# Two helices against a pectate lyase, side chain by side chain

The target was a pectate lyase from Aspergillaceae, possibly just one domain of it.

Target sequence: MKPSFITAILSSIIALTSATPVKKQVFNVGLTFYGVDGSSYGETFPADTTLVKIDNPTVVQSIYSNGGGFCTITGVDGSTVVIAGEGNYTVTPAQAQARGSCDNL

The starting design was an 86-residue minibinder: DMAARMRRKMRKLRRRYYKVLDLVEESKNPEAKKYIVEVMLRLVRRFRRDNSQGLSEELREELEEMLEEMEETLEETLEEIEEAMQ

The two are predicted to dock like this:
């Protein structure tokens, strides 16, 4: 009968591939949404056309962009705002925004 | 290469232009149509301003022909929208 025990070690080895995947930088577009009630909120959109859902009930009257993106933003009642560069963009008629997508300008 | 990069930029602008024309056609609100067209006109004019230097003559002619066509169509579209708003 042998007592066994153990020891030690077994170093496992390590693999190695650690992975450091090359990190892809996706530029983000930030937009500021101004409500009719004087409130505001921000949303960010990856500049790869990914559709981003906006879950904010604020009734929005305008959207500010500081530039860098080309965006289409759609409201809950069917408004469409096309954003191309720095500026303020009116939501007609004012309504909550539902979704948007951006790419690089 | 510089020419290939410019042609990619031009194709991107052309895709946006046709998307804008589709959005204008789908819109039922003349104020919204006008606003969308004005945004695209600014983009076309900015593109000309930012990209007209350092091109071969062939590429410059291609660029200007494309931009002139876009601007003419957008300006005509804007006039039609403004007429409908009277």
């Amino acid at each position: 009968m042998k007592p066994s025990f153990i020891t030690a070690i077994l170093s496992s080895i390590i693999a190695l591939t650690s992975a450091t995947p090359v990190k892809k930088q996706v530029f983000n577009v930030g937009l500021t949404f101004y409500g009719v009630d004087g409130s505001s909120y921000g949303e960010t959109f990856p500049a790869d056309t990914t559709l981003v859902k906006i879950d904010n009930p604020t009734v929005v009257q305008s959207i500010y962009s500081n530039g860098g993106g080309f965006c289409t933003i759609t409201g809950v009642d069917g408004s469409t705002v096309v954003i191309a560069g720095e500026g303020n963009y009116t939501v007609t008629p004012a309504q909550a925004q539902a979704r948007g997508s951006c790419d690089n300008l | 290469d510089m020419a290939a990069r410019m042609r990619r930029k031009m194709r991107k602008l052309r895709r946006r232009y046709y998307k804008v024309l589709d959005l204008v056609e789908e819109s039922k609100n003349p104020e919204a149509k006008k606003y969308i067209v004005e945004v695209m006109l600014r983009l076309v004019r900015r593109f000309r301003r930012d990209n007209s230097q350092g091109l071969s003559e062939e590429l410059r002619e291609e660029l200007e022909e494309m931009l002139e066509e876009m601007e003419e169509t957008l300006e005509e579209t804007l006039e039609e929208i403004e007429e409908a708003m009277q």

The binder laid two helices across the target's strands and neighbouring loops. From helix 1, Lys12 and Arg16 reached the target's C-terminal end, while Lys19 and Leu23 met target Thr72 and Thr80. From helix 2, Tyr35, Ile36, Val39 and Leu43 covered a largely hydrophobic patch formed by target Phe70, Val82 and Tyr89.

Each round compared a variant with the incumbent, the best design so far. All structures and outcomes came from computational prediction, with nothing measured at the bench.

## Round 1: Arg16 to methionine

The first mutation put methionine in place of binder Arg16, which lay against target Phe70 and Leu105, formed a salt bridge with Asp103 and hydrogen-bonded to the Asn104 backbone. The modelled interface deteriorated, and no reliable binding pose emerged. Methionine probably gave up the polar contacts without adding enough packing to compensate.

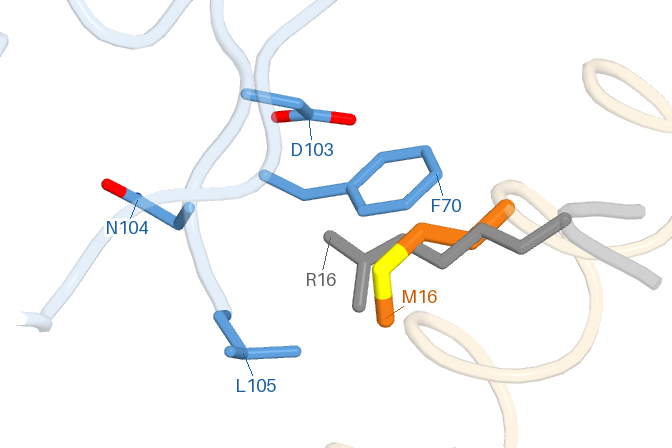
Methionine (orange) in place of binder Arg16 (gray), with target Phe70, Asp103, Asn104 and Leu105 in blue. Throughout, dashed lines are the polar contacts of just the one model drawn; the description keeps to bonds found in a majority of the models.

## Round 2: Lys12 to isoleucine

Isoleucine went in place of binder Lys12, a hydrogen-bond partner of the target's Asn104 backbone. The variant was predicted to bind worse and could not be placed confidently. A short, nonpolar side chain presumably could not replace lysine's long reach and amino group.

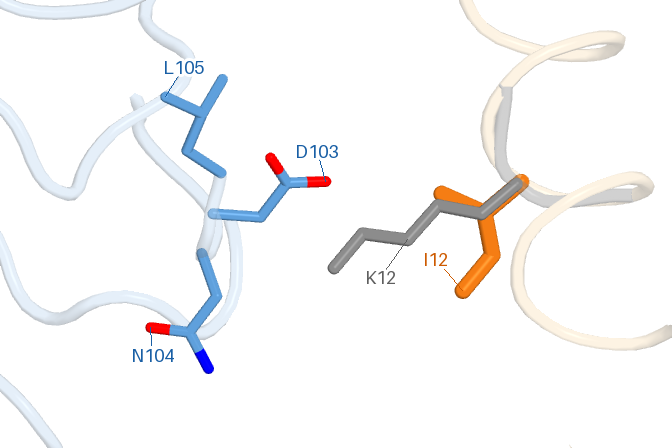
Isoleucine in place of Lys12, overlaid on the incumbent's pose near target Asp103, Asn104 and Leu105.

## Round 3: Tyr35 to methionine

Next came methionine in place of binder Tyr35, which rested on target Tyr89 and hydrogen-bonded to the Asn88 backbone. This was predicted to weaken binding, and the pose became uncertain. The loss of a hydrogen-bonding group may have been responsible.

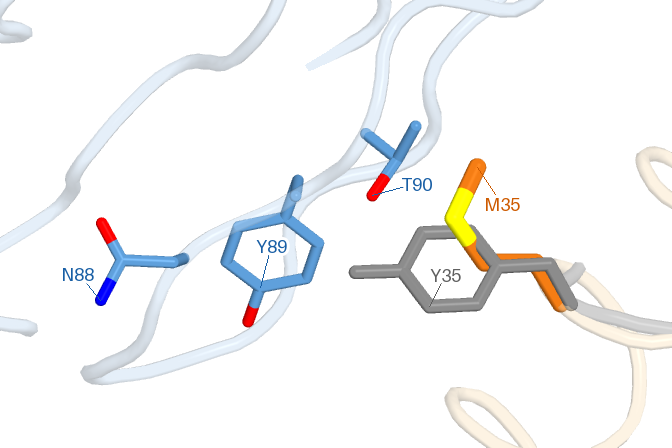
Methionine in place of Tyr35, overlaid on the incumbent's pose near target Asn88, Tyr89 and Thr90.

## Round 4: Leu23 to glutamine

Glutamine was tried in place of binder Leu23, which leaned on target Thr80. The modelled interface deteriorated, leaving no dependable pose. A polar amide was perhaps a poorer partner than leucine for threonine's methyl group.

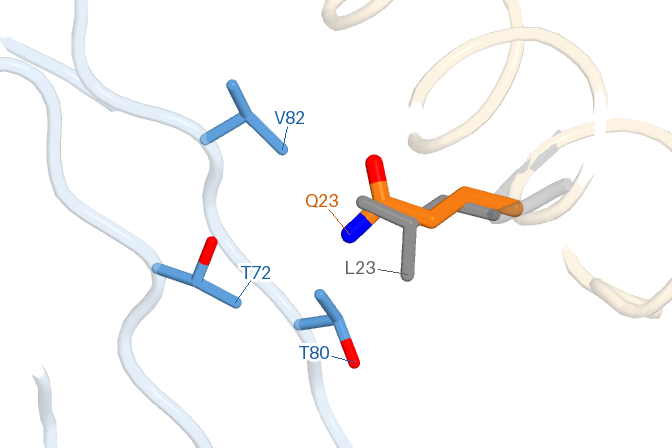
Glutamine in place of Leu23, overlaid on the incumbent's pose near target Thr72, Thr80 and Val82.

## Round 5: Tyr35 to valine, Val39 to tryptophan

The binder received valine in place of Tyr35 and tryptophan in place of Val39. Both old residues touched target Tyr89, with the tyrosine also reaching target Asn88 and the valine target Val82. The pair was predicted to bind worse, and its placement was unclear. A lost hydrogen bond or crowding by tryptophan could each have contributed.

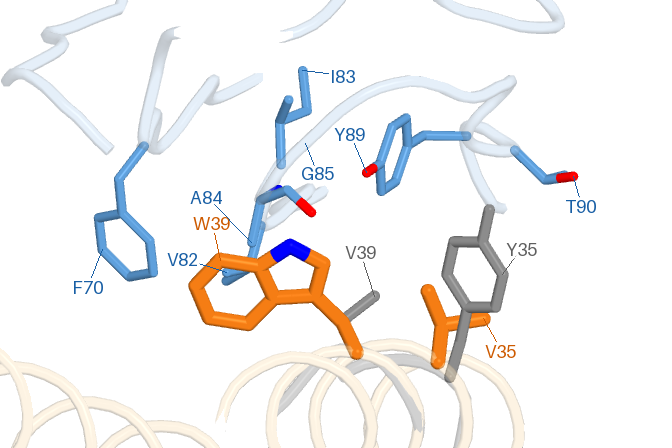
Valine in place of Tyr35 and tryptophan in place of Val39, overlaid on the incumbent's pose near target Val82, Ala84 and Tyr89.

## Round 6: Val39 to phenylalanine, Arg46 to leucine

This round combined phenylalanine in place of binder Val39 with leucine in place of Arg46. The valine sat against target Val82 and Tyr89, while the arginine only grazed target Ala84, Gly85 and Leu105. Predicted binding weakened, with no convincing pose. The ring may have been too bulky, though the mutations' effects could not be separated. The starting design remained the incumbent.

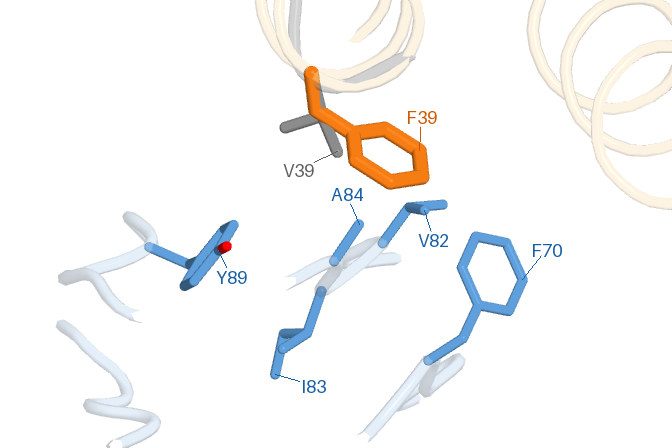
Phenylalanine in place of Val39, overlaid on the incumbent's pose near target Phe70, Val82, Ala84 and Tyr89.

## Round 7: Arg16 to phenylalanine

Phenylalanine went in place of binder Arg16, the partner of target Phe70, Asp103, Asn104 and Leu105. The modelled interface improved greatly, and this variant became the incumbent.

The ring settled against target Phe70, Cys71, Thr72 and Val82. Meanwhile, binder Lys12 took over the salt bridge to target Asp103, and binder Lys9 gained contact with target Leu105. A broad, rigid ring apparently covered the strands as methionine could not, while a neighbour preserved the charge pairing.

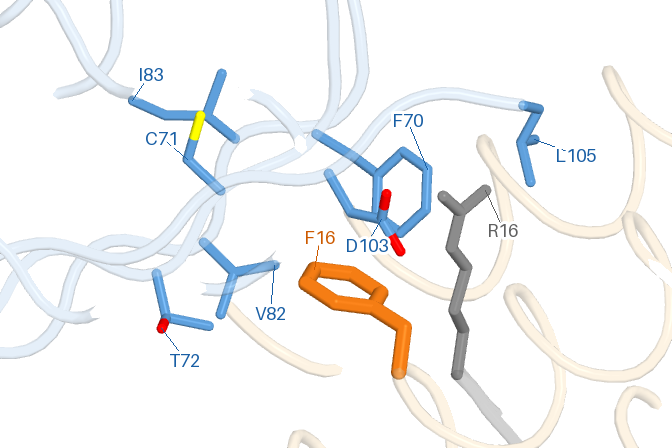
Phenylalanine in place of Arg16, beside target Phe70, Cys71, Thr72, Val82 and Asp103.

## Round 8: Val20 to alanine

Alanine was put in place of binder Val20, which touched target Val82. The variant was predicted to bind far worse. Alanine made no consistent contact, binder Lys19 lost its hydrogen bond to target Ser101, and binder Ile36 came away from target Thr80. Removing two methyl groups likely left a gap that loosened the surrounding fit.

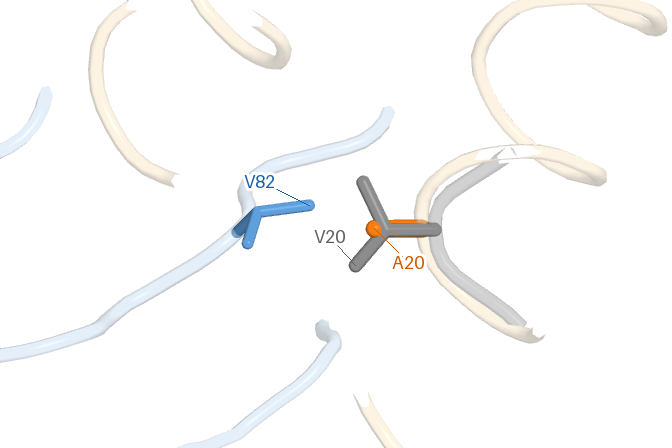
Alanine in place of Val20, beside target Val82.

## Round 9: Leu43 to isoleucine

Here isoleucine stood in place of binder Leu43, which in the incumbent rested on target Ala84. The modelled interface deteriorated sharply, and no trustworthy pose remained. Because the two residues are isomers, shape was the likely cause: isoleucine branches closer to the backbone.

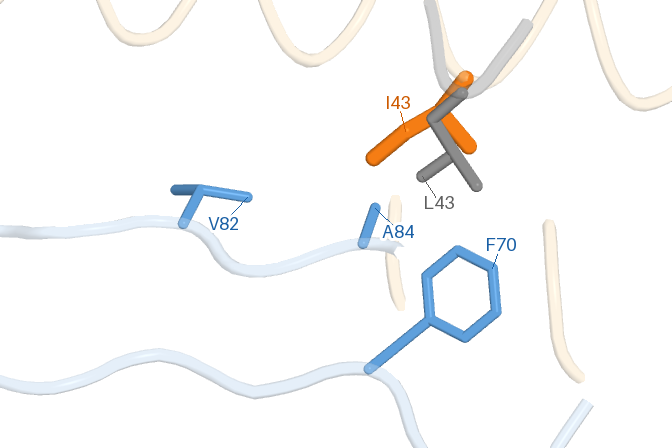
Isoleucine in place of Leu43, beside target Phe70, Val82 and Ala84.

## Round 10: Ile36 to methionine, Arg46 to aspartate

The binder took methionine in place of Ile36 and aspartate in place of Arg46. The isoleucine contacted target Thr80 and Val82, and the arginine by now hydrogen-bonded to the target's Ala84 backbone. The pair was predicted to strengthen binding greatly, and both mutations were carried forward.

Methionine kept the same partners, aspartate made no lasting contact, and binder Lys19 lost its bond to target Ser101. These contacts did not explain the gain. Flexible methionine may have fitted more comfortably, but neither mutation was tested alone.

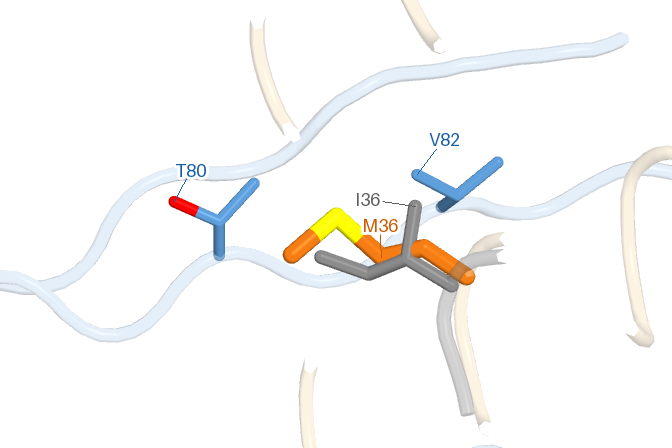
Methionine in place of Ile36, beside target Thr80 and Val82.

## Round 11: Met36 to valine

Valine was tried in place of binder Met36, which spanned target Thr80 and Val82. Predicted binding fell steeply. The new residue touched only target Val82, suggesting that it was too short to bridge the two.

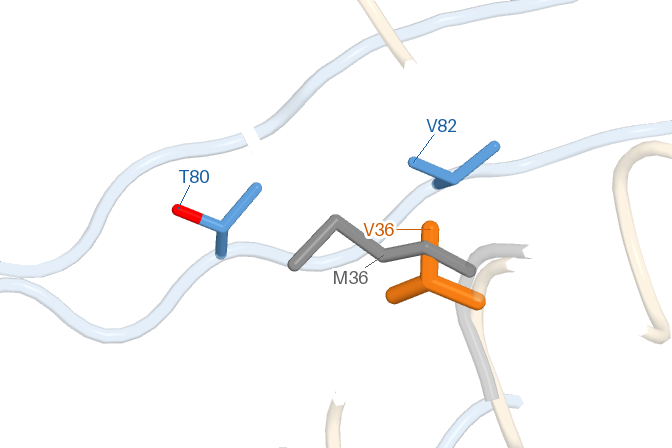
Valine in place of Met36, beside target Thr80 and Val82.

## Round 12: Lys9 to leucine

Leucine went in place of binder Lys9, which lay alongside target Leu105. The variant was predicted to bind worse. Leucine kept that contact and binder Lys12 gained a hydrogen bond to target Asn104, but binder Arg15 lost its salt bridge to target Asp103. That exchange may have been unfavorable.

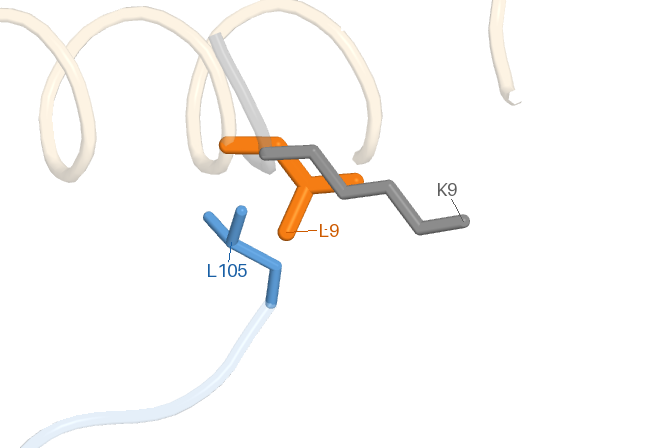
Leucine in place of Lys9, beside target Leu105.

## Round 13: Val39 to leucine

This mutation set leucine in place of binder Val39, then nestled among target Val82, Ile83, Ala84 and Tyr89. The modelled interface deteriorated markedly. Leucine held only target Val82 and Tyr89, and binder Tyr35 lost its packing against the latter. The longer side chain probably propped the helix away from the surface.

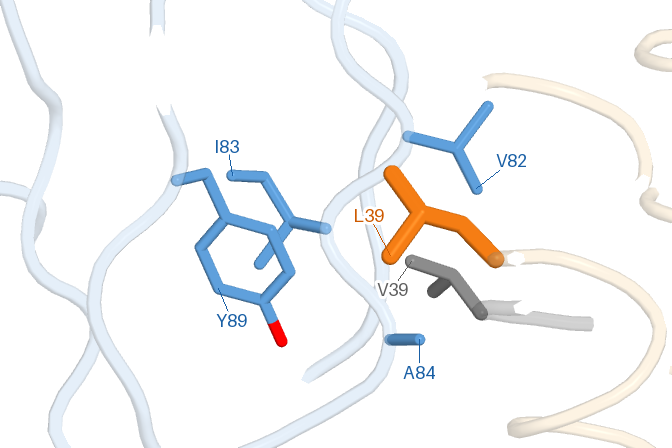
Leucine in place of Val39, beside target Val82, Ile83, Ala84 and Tyr89.

## Round 14: Phe16 to serine, Tyr35 to phenylalanine

Serine in place of binder Phe16 came with phenylalanine in place of Tyr35. Binder Phe16 covered target Phe70, Cys71, Thr72 and Val82, while the tyrosine touched target Tyr89 and now hydrogen-bonded to the Thr90 backbone. The combination was predicted to bind far worse, and its pose was unresolved. Losing the ring at one site, the hydroxyl at the other, or both could account for this.

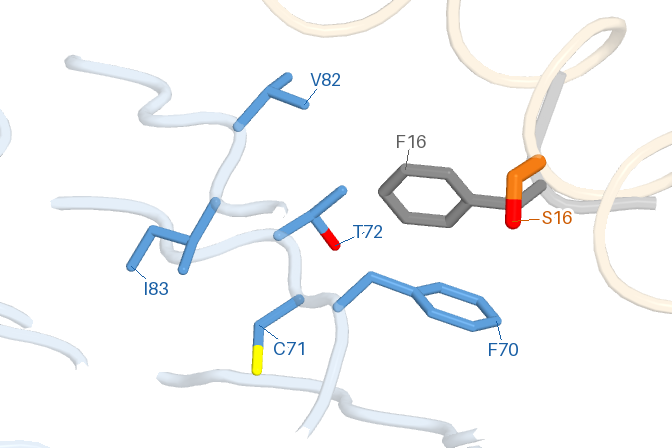
Serine in place of Phe16, overlaid on the incumbent's pose near target Phe70, Cys71, Thr72 and Val82.

## Round 15: Tyr35 to glutamine

Glutamine was put in place of binder Tyr35, the partner of target Tyr89 and the Thr90 backbone. The modelled interface improved, making this the incumbent. Glutamine preserved both interactions, and binder Arg42 gained a hydrogen bond to the target's Ala84 backbone. A slimmer side chain that could still donate a hydrogen bond may have let helix 2 seat better.

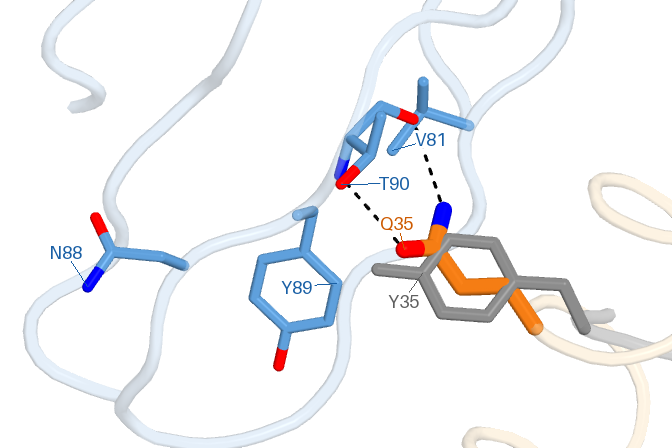
Glutamine in place of Tyr35, beside target Val81, Asn88, Tyr89 and Thr90.

## Round 16: Phe16 to leucine

Leucine went in place of binder Phe16, which lay over target Phe70, Cys71, Thr72 and Val82. This was predicted to weaken binding greatly. Of those partners, leucine kept only Phe70. It picked up target Leu105, as did binder Lys12 and Leu43, while binder Leu23 lost target Thr72. Hydrophobicity alone seemed insufficient without the ring's breadth.

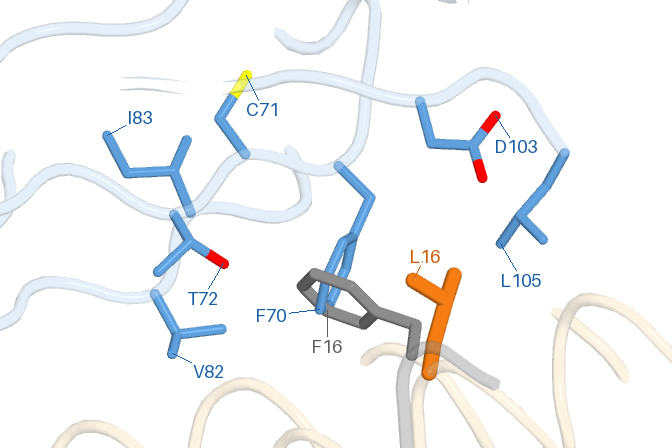
Leucine in place of Phe16, beside target Phe70, Cys71, Thr72, Val82 and Leu105.

## The best design

The round 15 variant ranked highest and was predicted to bind far better than the start. It carried phenylalanine in place of Arg16, glutamine in place of Tyr35, methionine in place of Ile36 and aspartate in place of Arg46.

Final sequence: DMAARMRRKMRKLRRFYYKVLDLVEESKNPEAKKQMVEVMLRLVRDFRRDNSQGLSEELREELEEMLEEMEETLEETLEEIEEAMQ

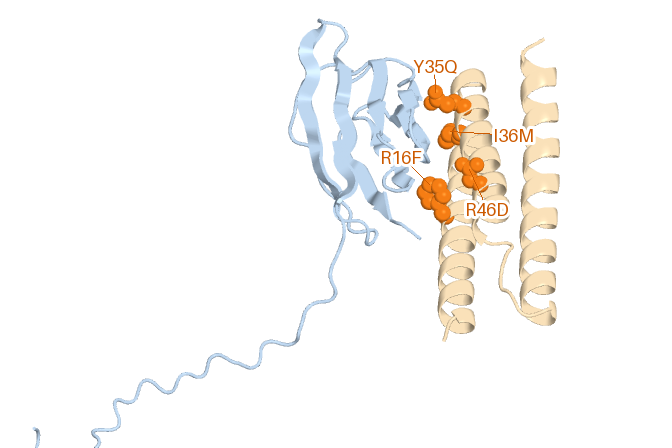
The final complex, with the target pale blue, the binder pale orange and side chains that differ from the start as orange spheres.

## What this target wants from a binder

On binder helix 1, the predictions favored an aromatic ring at position 16, spread across target Phe70, Cys71, Thr72 and Val82, with nonpolar support from binder Val20 and Leu23. Near target Asp103, Asn104 and Leu105, they favored long, positively charged side chains, supplied by binder Lys9, Lys12 and Arg15.

On helix 2, they favored a hydrogen-bond donor at 35, best of all glutamine, beside target Tyr89 and Thr90. Position 36 did best with a hydrophobic side chain long enough to reach both target Thr80 and Val82. Compact valine at 39 and leucine at 43 suited the surface around target Ala84. The separate contribution of binder Asp46 remained unknown.

The changes to avoid, by these predictions, were shrinking binder positions 16, 20 or 36, enlarging 39, moving the branch point at 43, making 23 polar, or making 9, 12 or 35 nonpolar.